# A nanobody against methylated-DNA--[protein]-cysteine S-methyltransferase

The starting design is a nanobody that lies against its target mainly through CDR2, CDR3 and nearby framework residues. That target is methylated-DNA--[protein]-cysteine S-methyltransferase, a DNA repair protein. All structures and effects on binding described here are computed, not measured in a laboratory.

Target sequence: MRKKTPSFADRCYQMLKKVPRGKVTTYRHLAHALGSRAYRAVGQAMKRNPNAPRVPCHRVVRSDGTLGGYAGGVAKKKRLLTREGVRLRGDRLTELKRQLHTFGMR

Starting nanobody: ELQLVESGGGLVQAGGSLTVSCAASGSSLGGYIVGWSRQAPGKERELVAEIIGGGVKVYADTVKGRFTISRDNAKNTLYLQMNSLKPEDTAMYYCAAFKEPGGFGDILDYWGQGTQVTVSG

The predicted pose of the binder on its target:
Amino acid sequence: MRKKTPSFADRCYQMLKKVPRGKVTTYRHLAHALGSRAYRAVGQAMKRNPNAPRVPCHRVVRSDGTLGGYAGGVAKKKRLLTREGVRLRGDRLTELKRQLHTFGMR
Amino acid sequence: ELQLVESGGGLVQAGGSLTVSCAASGSSLGGYIVGWSRQAPGKERELVAEIIGGGVKVYADTVKGRFTISRDNAKNTLYLQMNSLKPEDTAMYYCAAFKEPGGFGDILDYWGQGTQVTVSG
């Protein structure tokens, strides 16, 4: 099978690659950047990411500033984010305003 | 259950200002992420402004500098102040409140019926 329209998940992964090291985005903002309100489908794409952490699904957090899930577990998500310079206290980002990437919202 | 009712829409001339309001009932807005979206005829609904974790306000690039989102917890009300209005801002404006109880984008949302804003040249 050679020709293929990018799946919704593939579109999520391409968009997610735009989130730089040291930044995070949210499930809602990622969905919105794709022109979609399919938040659960975004979450499923993150959960099933075959190329974590190179495709950085660990950089997707909740809108309330808490971490959310990660297929490799929350402890690993925290470690990856901390290594990238994301500021955390427990499971909450402490500098969300500064570290948020929203694909054209400011 | 949380219910949201927008008001304050109307007809305004380009360059003018308008405030729309969203009154919440049935529950406090304080536990929710809140925001405004809009939908112009023939277009998809788009995010306009929101207040997310830590009180962080986020705006669409097309409205930044012209629109201000705010909330009044005592009145259980969300506001959108719109200045320097353009015909392109004509849309139905919807108030929304959201929670994310799950770990993978599982969002519980509530929406109002909308209030129409029409900007004439």
């Amino acid at each position: 099978m050679r020709k293929k329209t990018p799946s919704f998940a593939d579109r999520c992964y391409q968009m997610l690659k735009k989130v730089p090291r040291g930044k995070v985005t949210t499930y809602r903002h990622l969905a919105h950047a794709l022109g979609s309100r399919a938040y659960r489908a975004v979450g499923q794409a993150m959960k099933r990411n075959p190329n974590a952490p190179r495709v950085p699904c660990h950089r997707v957090v909740r809108s309330d500033g808490t971490l959310g899930g990660y297929a490799g577990g929350v402890a690993k998500k925290k470690r990856l984010l901390t290594r990238e310079g994301v500021r955390l206290r427990g499971d909450r980002l402490t500098e969300l305003k500064r570290q948020l990437h929203t694909f054209g919202m400011r | 259950e949380l219910q949201l009712v927008e008001s304050g829409g109307g007809l305004v001339q380009a360059g003018g200002s308008l405030t729309v309001s969203c009154a919440a009932s049935g529950s406090s807005l304080g536990g929710y992420i809140v925001g405004w979206s809009r939908q112009a005829p023939g277009k998809e609904r788009e995010l306009v402004a929101e207040i997310i974790g830590g009180g962080v306000k986020v705006y669409a690039d097309t409205v930044k500098g012209r629109f201000t989102i705010s909330r009044d917890n005592a009145k259980n009300t969300l506001y959108l102040q719109m200045n320097s209005l353009k015909p392109e801002d004509t849309a139905m404006y919807y108030c929304a409140a959201f929670k994310e109880p799950g770990g993978f984008g599982d969002i519980l949302d509530y929406w109002g019926q909308g209030t129409q804003v029409t900007v004439s040249g």

Numbering runs sequentially along each chain, without an antibody scheme. The binder meets three target arginines with acidic side chains: E50 pairs with R28, D106 with R40, and D109 with R37. In CDR3, F98 and I107 also lean on target R28, while F104 lies against target G43, K47, G69 and Y70. CDR2 reaches from target S63 to the tail residues M105 and R106.

## CDR1 and the middle of CDR3

What happens when CDR1 takes a positive charge through I33->K? Predicted binding is far weaker than for the start. Binder I33 rests against target S63 and D64, whereas the lysine variant cannot be placed reliably on the target. Repulsion from nearby target R28 and R62 is possible, but there are no dependable contacts to confirm it.

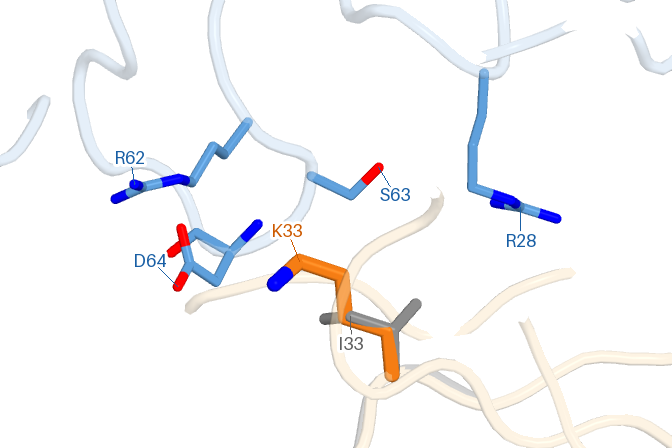
I33->K laid onto the earlier pose, with the old side chain gray, the new one orange, and target R28, R62, S63 and D64 blue. Dashes in these pictures mark polar contacts in a single prediction; some don't hold up in repeat predictions, and the text doesn't count them.

How does CDR3 respond to an aromatic ring, G105->F? The calculation disfavors it, so the start remains the best design so far. The glycine only brushes target Y27, Y39, R40 and G43. Phenylalanine presses against Y27 and G43, but distant contacts disappear, including the backbone hydrogen bond from binder Y59 to target R106. Making room for the ring may shift the whole binder.

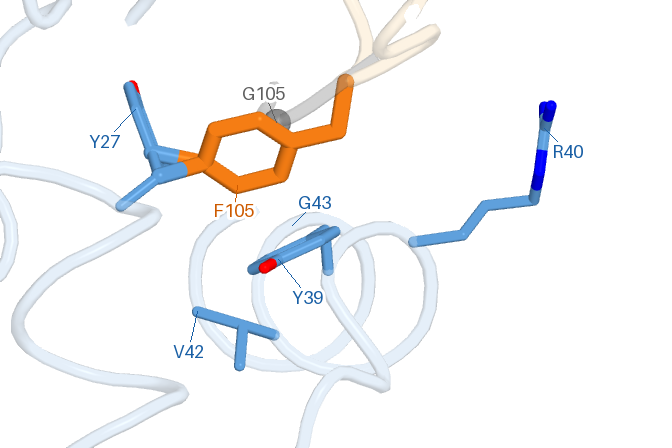
G105->F beside target Y27, Y39, R40 and G43.

## The CDR2 edge

What does one more carbon do in V58->L? Predicted affinity increases, and this variant becomes the best design so far. Valine touches target M105, while leucine also reaches L100 and R106. Binder E50 gains contact with M105 and the backbone of binder K57 bonds to target K97, although binder D61 rests less closely on R106. The longer hydrophobic side chain probably covers this patch more fully.

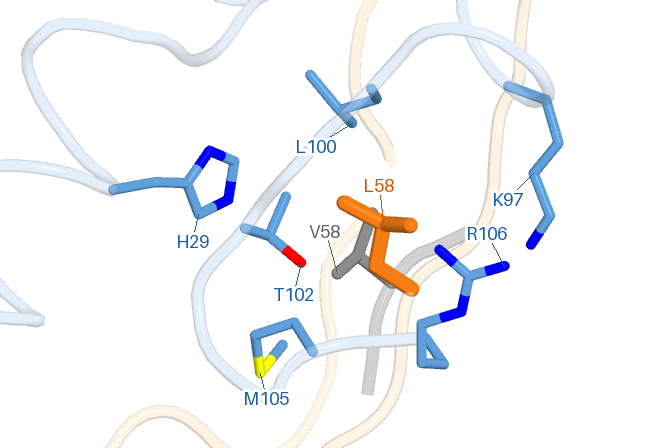
V58->L among target K97, L100, M105 and R106.

With L58 in place, what comes of adding a methyl group through G53->A? The modelled interface improves, and the substitution is kept. The glycine's backbone hydrogen bond with target S63 gives way to contact between alanine and target D64. Binder F98 now meets target H32 and binder I107 meets target Y27, while L58 leaves target L100. The benefit may come partly from this resettling.

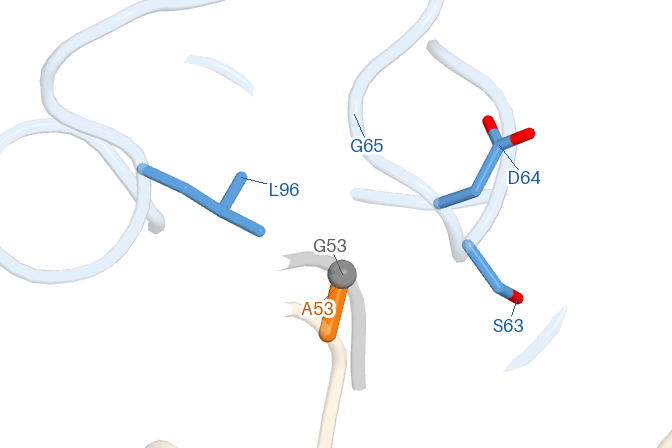
G53->A near target S63, D64, G65 and L96.

## CDR2 and CDR3 along the target helices

Suppose two tyrosines enter together, K57->Y in CDR2 and G105->Y in CDR3: what follows? The modelled interaction gets much weaker. Binder K57 only grazes target K97, and Y57 bonds to it through the backbone. Binder G105 by now has a backbone hydrogen bond with target R40, which Y105 exchanges for contact with R40 and G43. This pair alone cannot show which substitution is responsible.

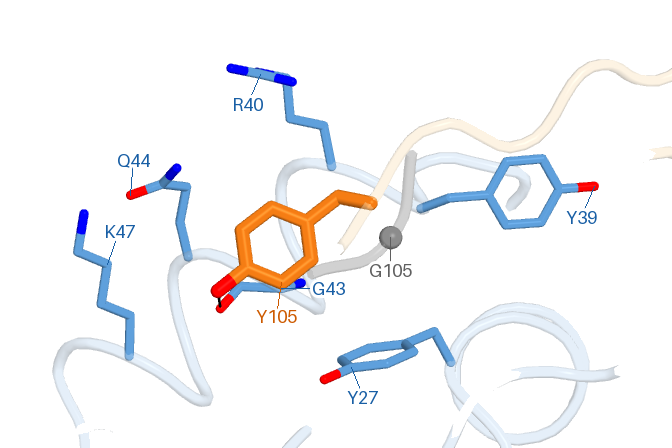
G105->Y, from the paired variant, with target Y27, R40, G43 and Q44.

And G105->Y by itself? It is strongly disfavored by the calculation, so a large loss needs no change at position 57. Tyrosine lies against target Y27 and G43, the backbone bond to R40 goes, and binder F104 loses target G43, K47 and Y70. The new ring appears to displace its neighbor.

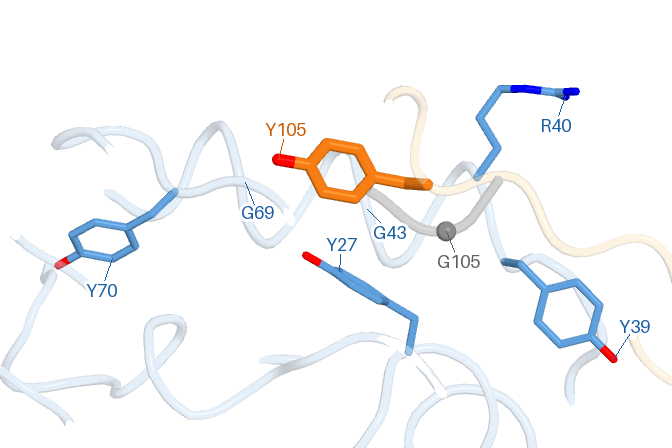
G105->Y alone, with target Y27, R40, G43 and Y70.

Target R28 is positively charged, so what is the effect of placing an acid beside it with F98->D? Predicted affinity decreases sharply. Phenylalanine covers target R28 and H32. Aspartate forms a salt bridge to R28 but gives up that coverage, and binder D109 loses its hydrogen bond to target Y39. A broad ring seems more useful here than another charge, perhaps because binder E50 already pairs with R28.

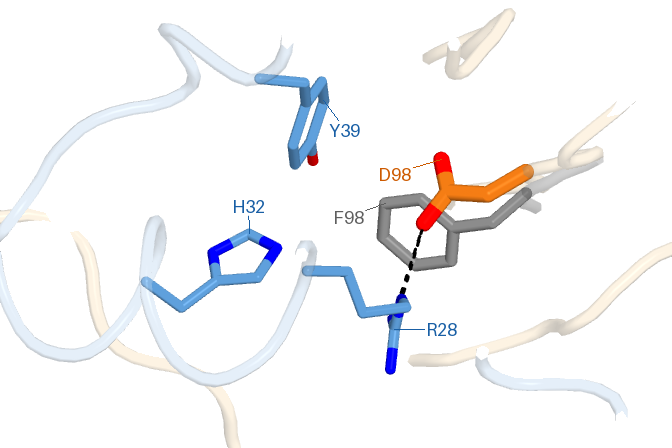
F98->D facing target R28, H32 and Y39.

## Around the rim of the site

How does I33->P in CDR1 fare together with D109->E in CDR3? Predicted binding is weaker. Isoleucine at this stage hardly reaches target R28 and S63, and proline sits closer to S63. Glutamate retains the aspartate's salt bridge to target R37 and hydrogen bond to Y39. Elsewhere, binder G103 gains backbone bonds, but binder L47 and F98 both leave target H32. That loss may matter, though neither substitution can be singled out.

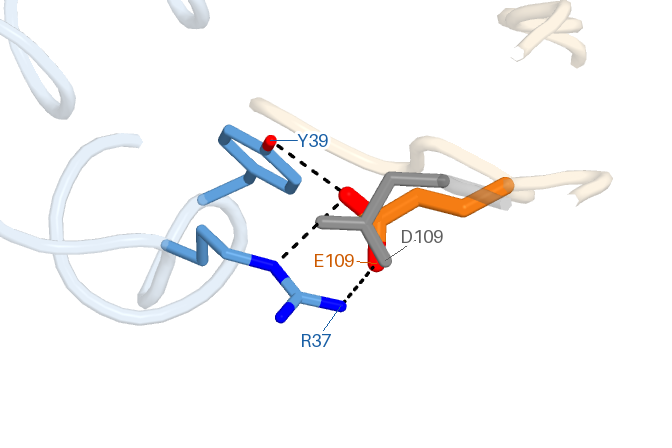
D109->E alongside target R37 and Y39.

What about a large aromatic side chain in CDR2, V56->W? The modelled interface deteriorates severely. Valine rests against target K97, while the tryptophan variant has no trustworthy bound arrangement. The indole may be too bulky so close to this helix, but that is only an inference.

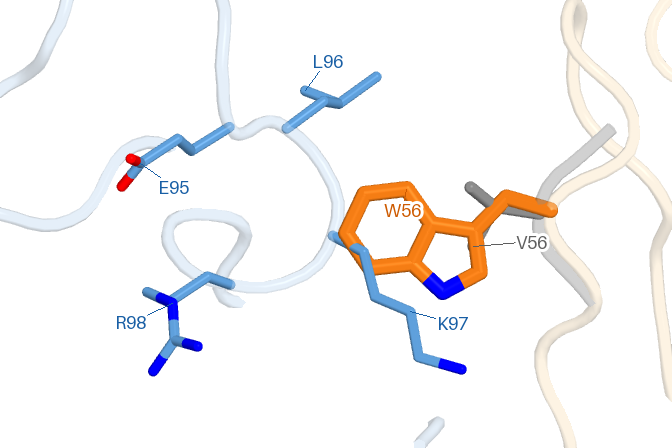
V56->W laid onto the earlier pose, near target E95, L96, K97 and R98.

## CDR3 beside target R37 and R40

What does a compact, branched side chain do in G105->V? The calculation disfavors it heavily. Valine touches target R40 but lacks the glycine's backbone hydrogen bond to it, and binder F104 trades target Y70 for Y27. Glycine can adopt backbone angles that are costly for other residues, and this loop may depend on them.

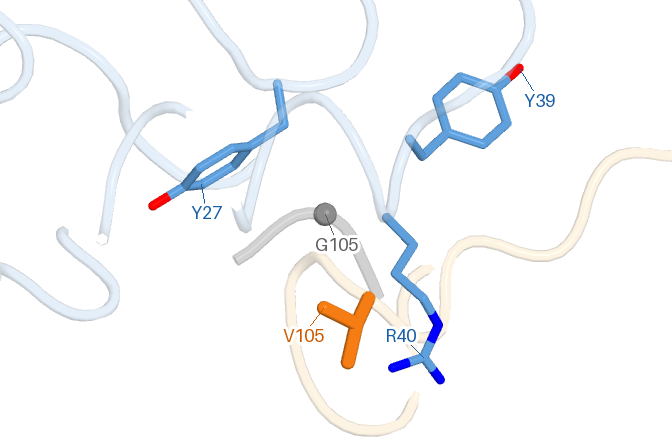
G105->V next to target Y27, Y39 and R40.

What if the branch sits farther from the backbone, as in G105->L? Predicted binding is again much weaker than for the best design so far. Leucine reaches target R40, G43 and Q44, yet the backbone bond is absent, binder F104 loses target Y70, and binder I107 loses target Y27 and R28. The new contacts apparently come at the expense of the surrounding loop.

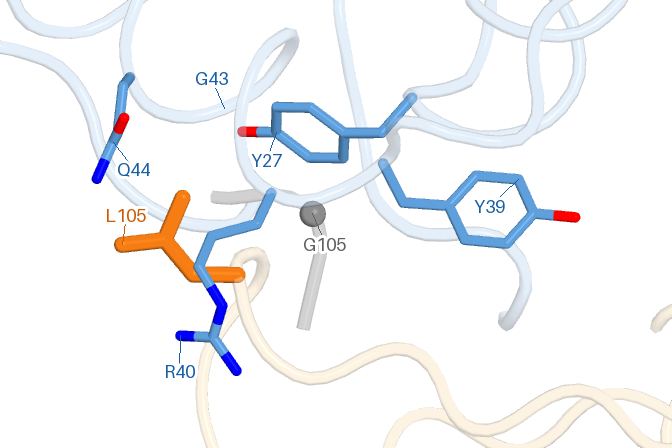
G105->L with target Y27, R40, G43 and Q44.

How does the interface take a neutral amide in place of an acid, D109->Q? There is a large decrease in predicted affinity. Aspartate forms a salt bridge with target R37 and a hydrogen bond with Y39. Glutamine still lies against Y39 but makes neither bond, which suggests that the negative charge matters here.

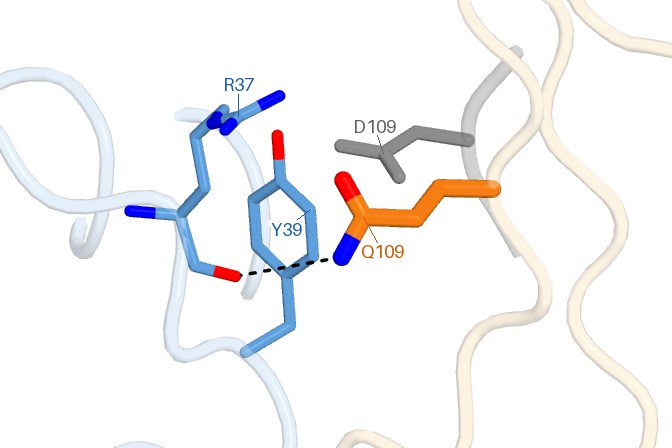
D109->Q opposite target R37 and Y39.

## Target R28 and the neighboring surface

What results from combining I33->T in CDR1 with F98->L in CDR3? The modelled interaction becomes far weaker. Threonine, like isoleucine, only skims target R28 and S63. Leucine keeps the phenylalanine's contact with R28 but misses H32, and binder D109 loses its hydrogen bond to target Y39. The resemblance to F98->D points toward the missing ring, although the threonine may contribute.

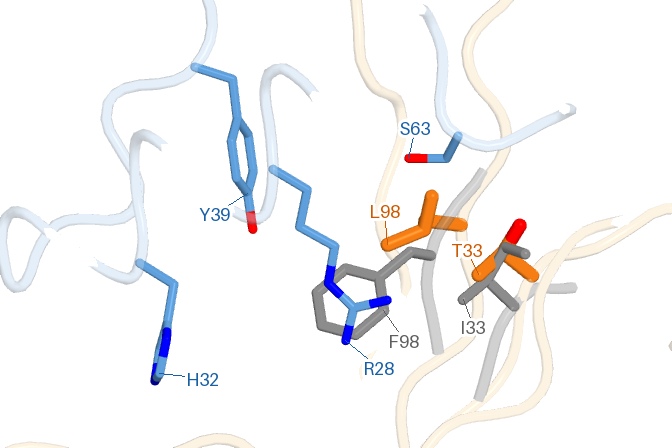
F98->L and I33->T with target R28, H32, Y39 and S63.

And if two glutamates are introduced, I33->E and I107->E? This pair is strongly disfavored by the calculation. Both form salt bridges with target R28, and E33 adds a hydrogen bond to target S63. However, E107 lacks the isoleucine's contact with target Y27, and binder L47 leaves target H32. Gathering acids around one arginine may cost more in repulsion and lost hydration than it returns, though their separate effects are unknown.

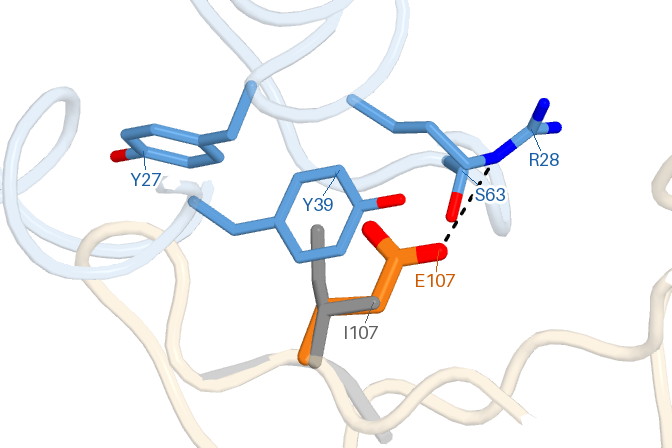
I107->E among target Y27, R28, Y39 and S63.

What happens when both CDR3 phenylalanines grow, with F98->W and F104->W? Predicted binding is stronger, making this the best design so far. W98 preserves the contacts with target R28 and H32 and adds a hydrogen bond to Y39, which a phenylalanine side chain cannot make. W104 holds target G43, K47, G69 and Y70 and extends to M46. Binder E100 also gains a salt bridge with target R62. Either tryptophan, or both, could supply the benefit.

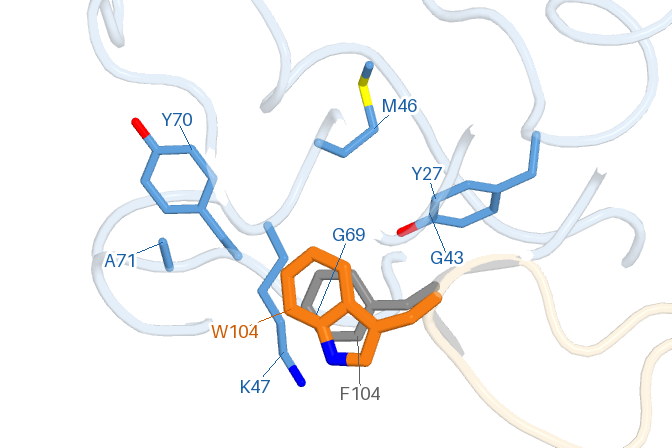
F104->W against target G43, M46, K47, G69 and Y70.

On that background, what is the effect of E50->V in CDR2 with G105->W in CDR3? The modelled interface deteriorates greatly, and neither substitution is kept. Beforehand, E50 forms a salt bridge with target R28 and a hydrogen bond with H29, while G105 bonds to the backbone of target R40. Afterward, no reliable placement emerges. Lost charge pairing and a crowded loop are both plausible causes, and this variant cannot separate them.

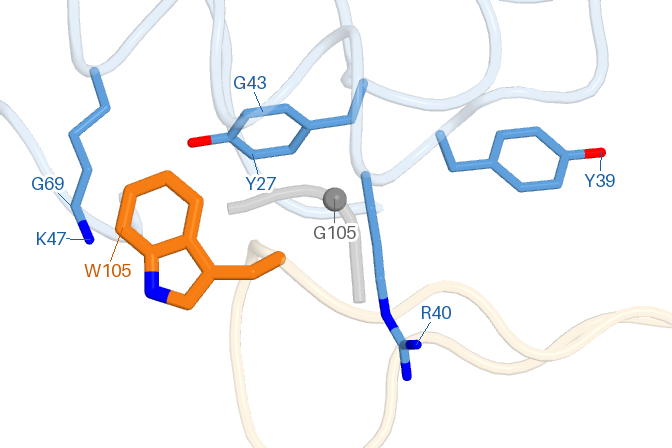
G105->W laid onto the earlier pose, near target Y27, Y39, R40 and G43.

## What the target wants from a binder

The best design overall carries G53->A, V58->L, F98->W and F104->W. Its predicted binding is far stronger than that of the start, and its interface is modelled with confidence.

Final nanobody: ELQLVESGGGLVQAGGSLTVSCAASGSSLGGYIVGWSRQAPGKERELVAEIIAGGVKLYADTVKGRFTISRDNAKNTLYLQMNSLKPEDTAMYYCAAWKEPGGWGDILDYWGQGTQVTVSG

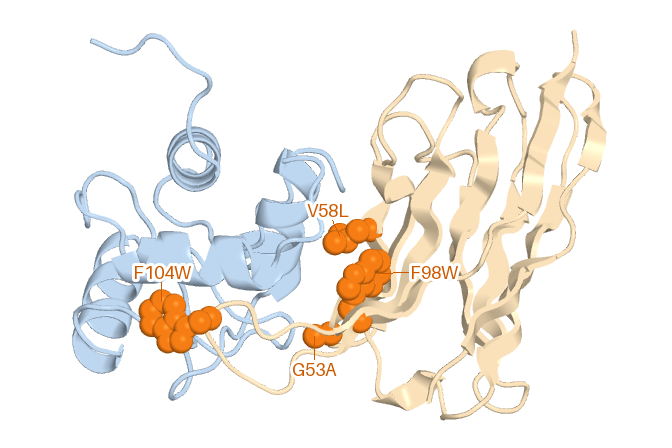
The whole final complex, with the target pale blue, the binder pale orange and the side chains that differ from the start as orange spheres.

The predictions favor large aromatic side chains at two CDR3 positions: 98, over target R28 and H32, and 104, between the target helix bearing G43 and the loop bearing Y70. Tryptophans are favored there as a pair. In CDR2, they favor modest hydrophobic growth, with alanine at 53 beside target D64 and leucine at 58 against target M105 and R106.

The favored design also keeps binder E50, D106, D109 and E100 opposite target R28, R40, R37 and R62, respectively, along with hydrophobic I107 against target Y27, R28 and Y39. Of these binder residues, only D109 is tested alone, and the calculation much prefers it to glutamine.

Binder position 105 is best left as glycine, since every variant that replaces it is disfavored. The predictions also argue against lysine at 33, tryptophan at 56, loss of the ring at 98 and extra acids around target R28. On this surface, a new salt bridge or a larger side chain is not expected to help if it unsettles the contacts around it.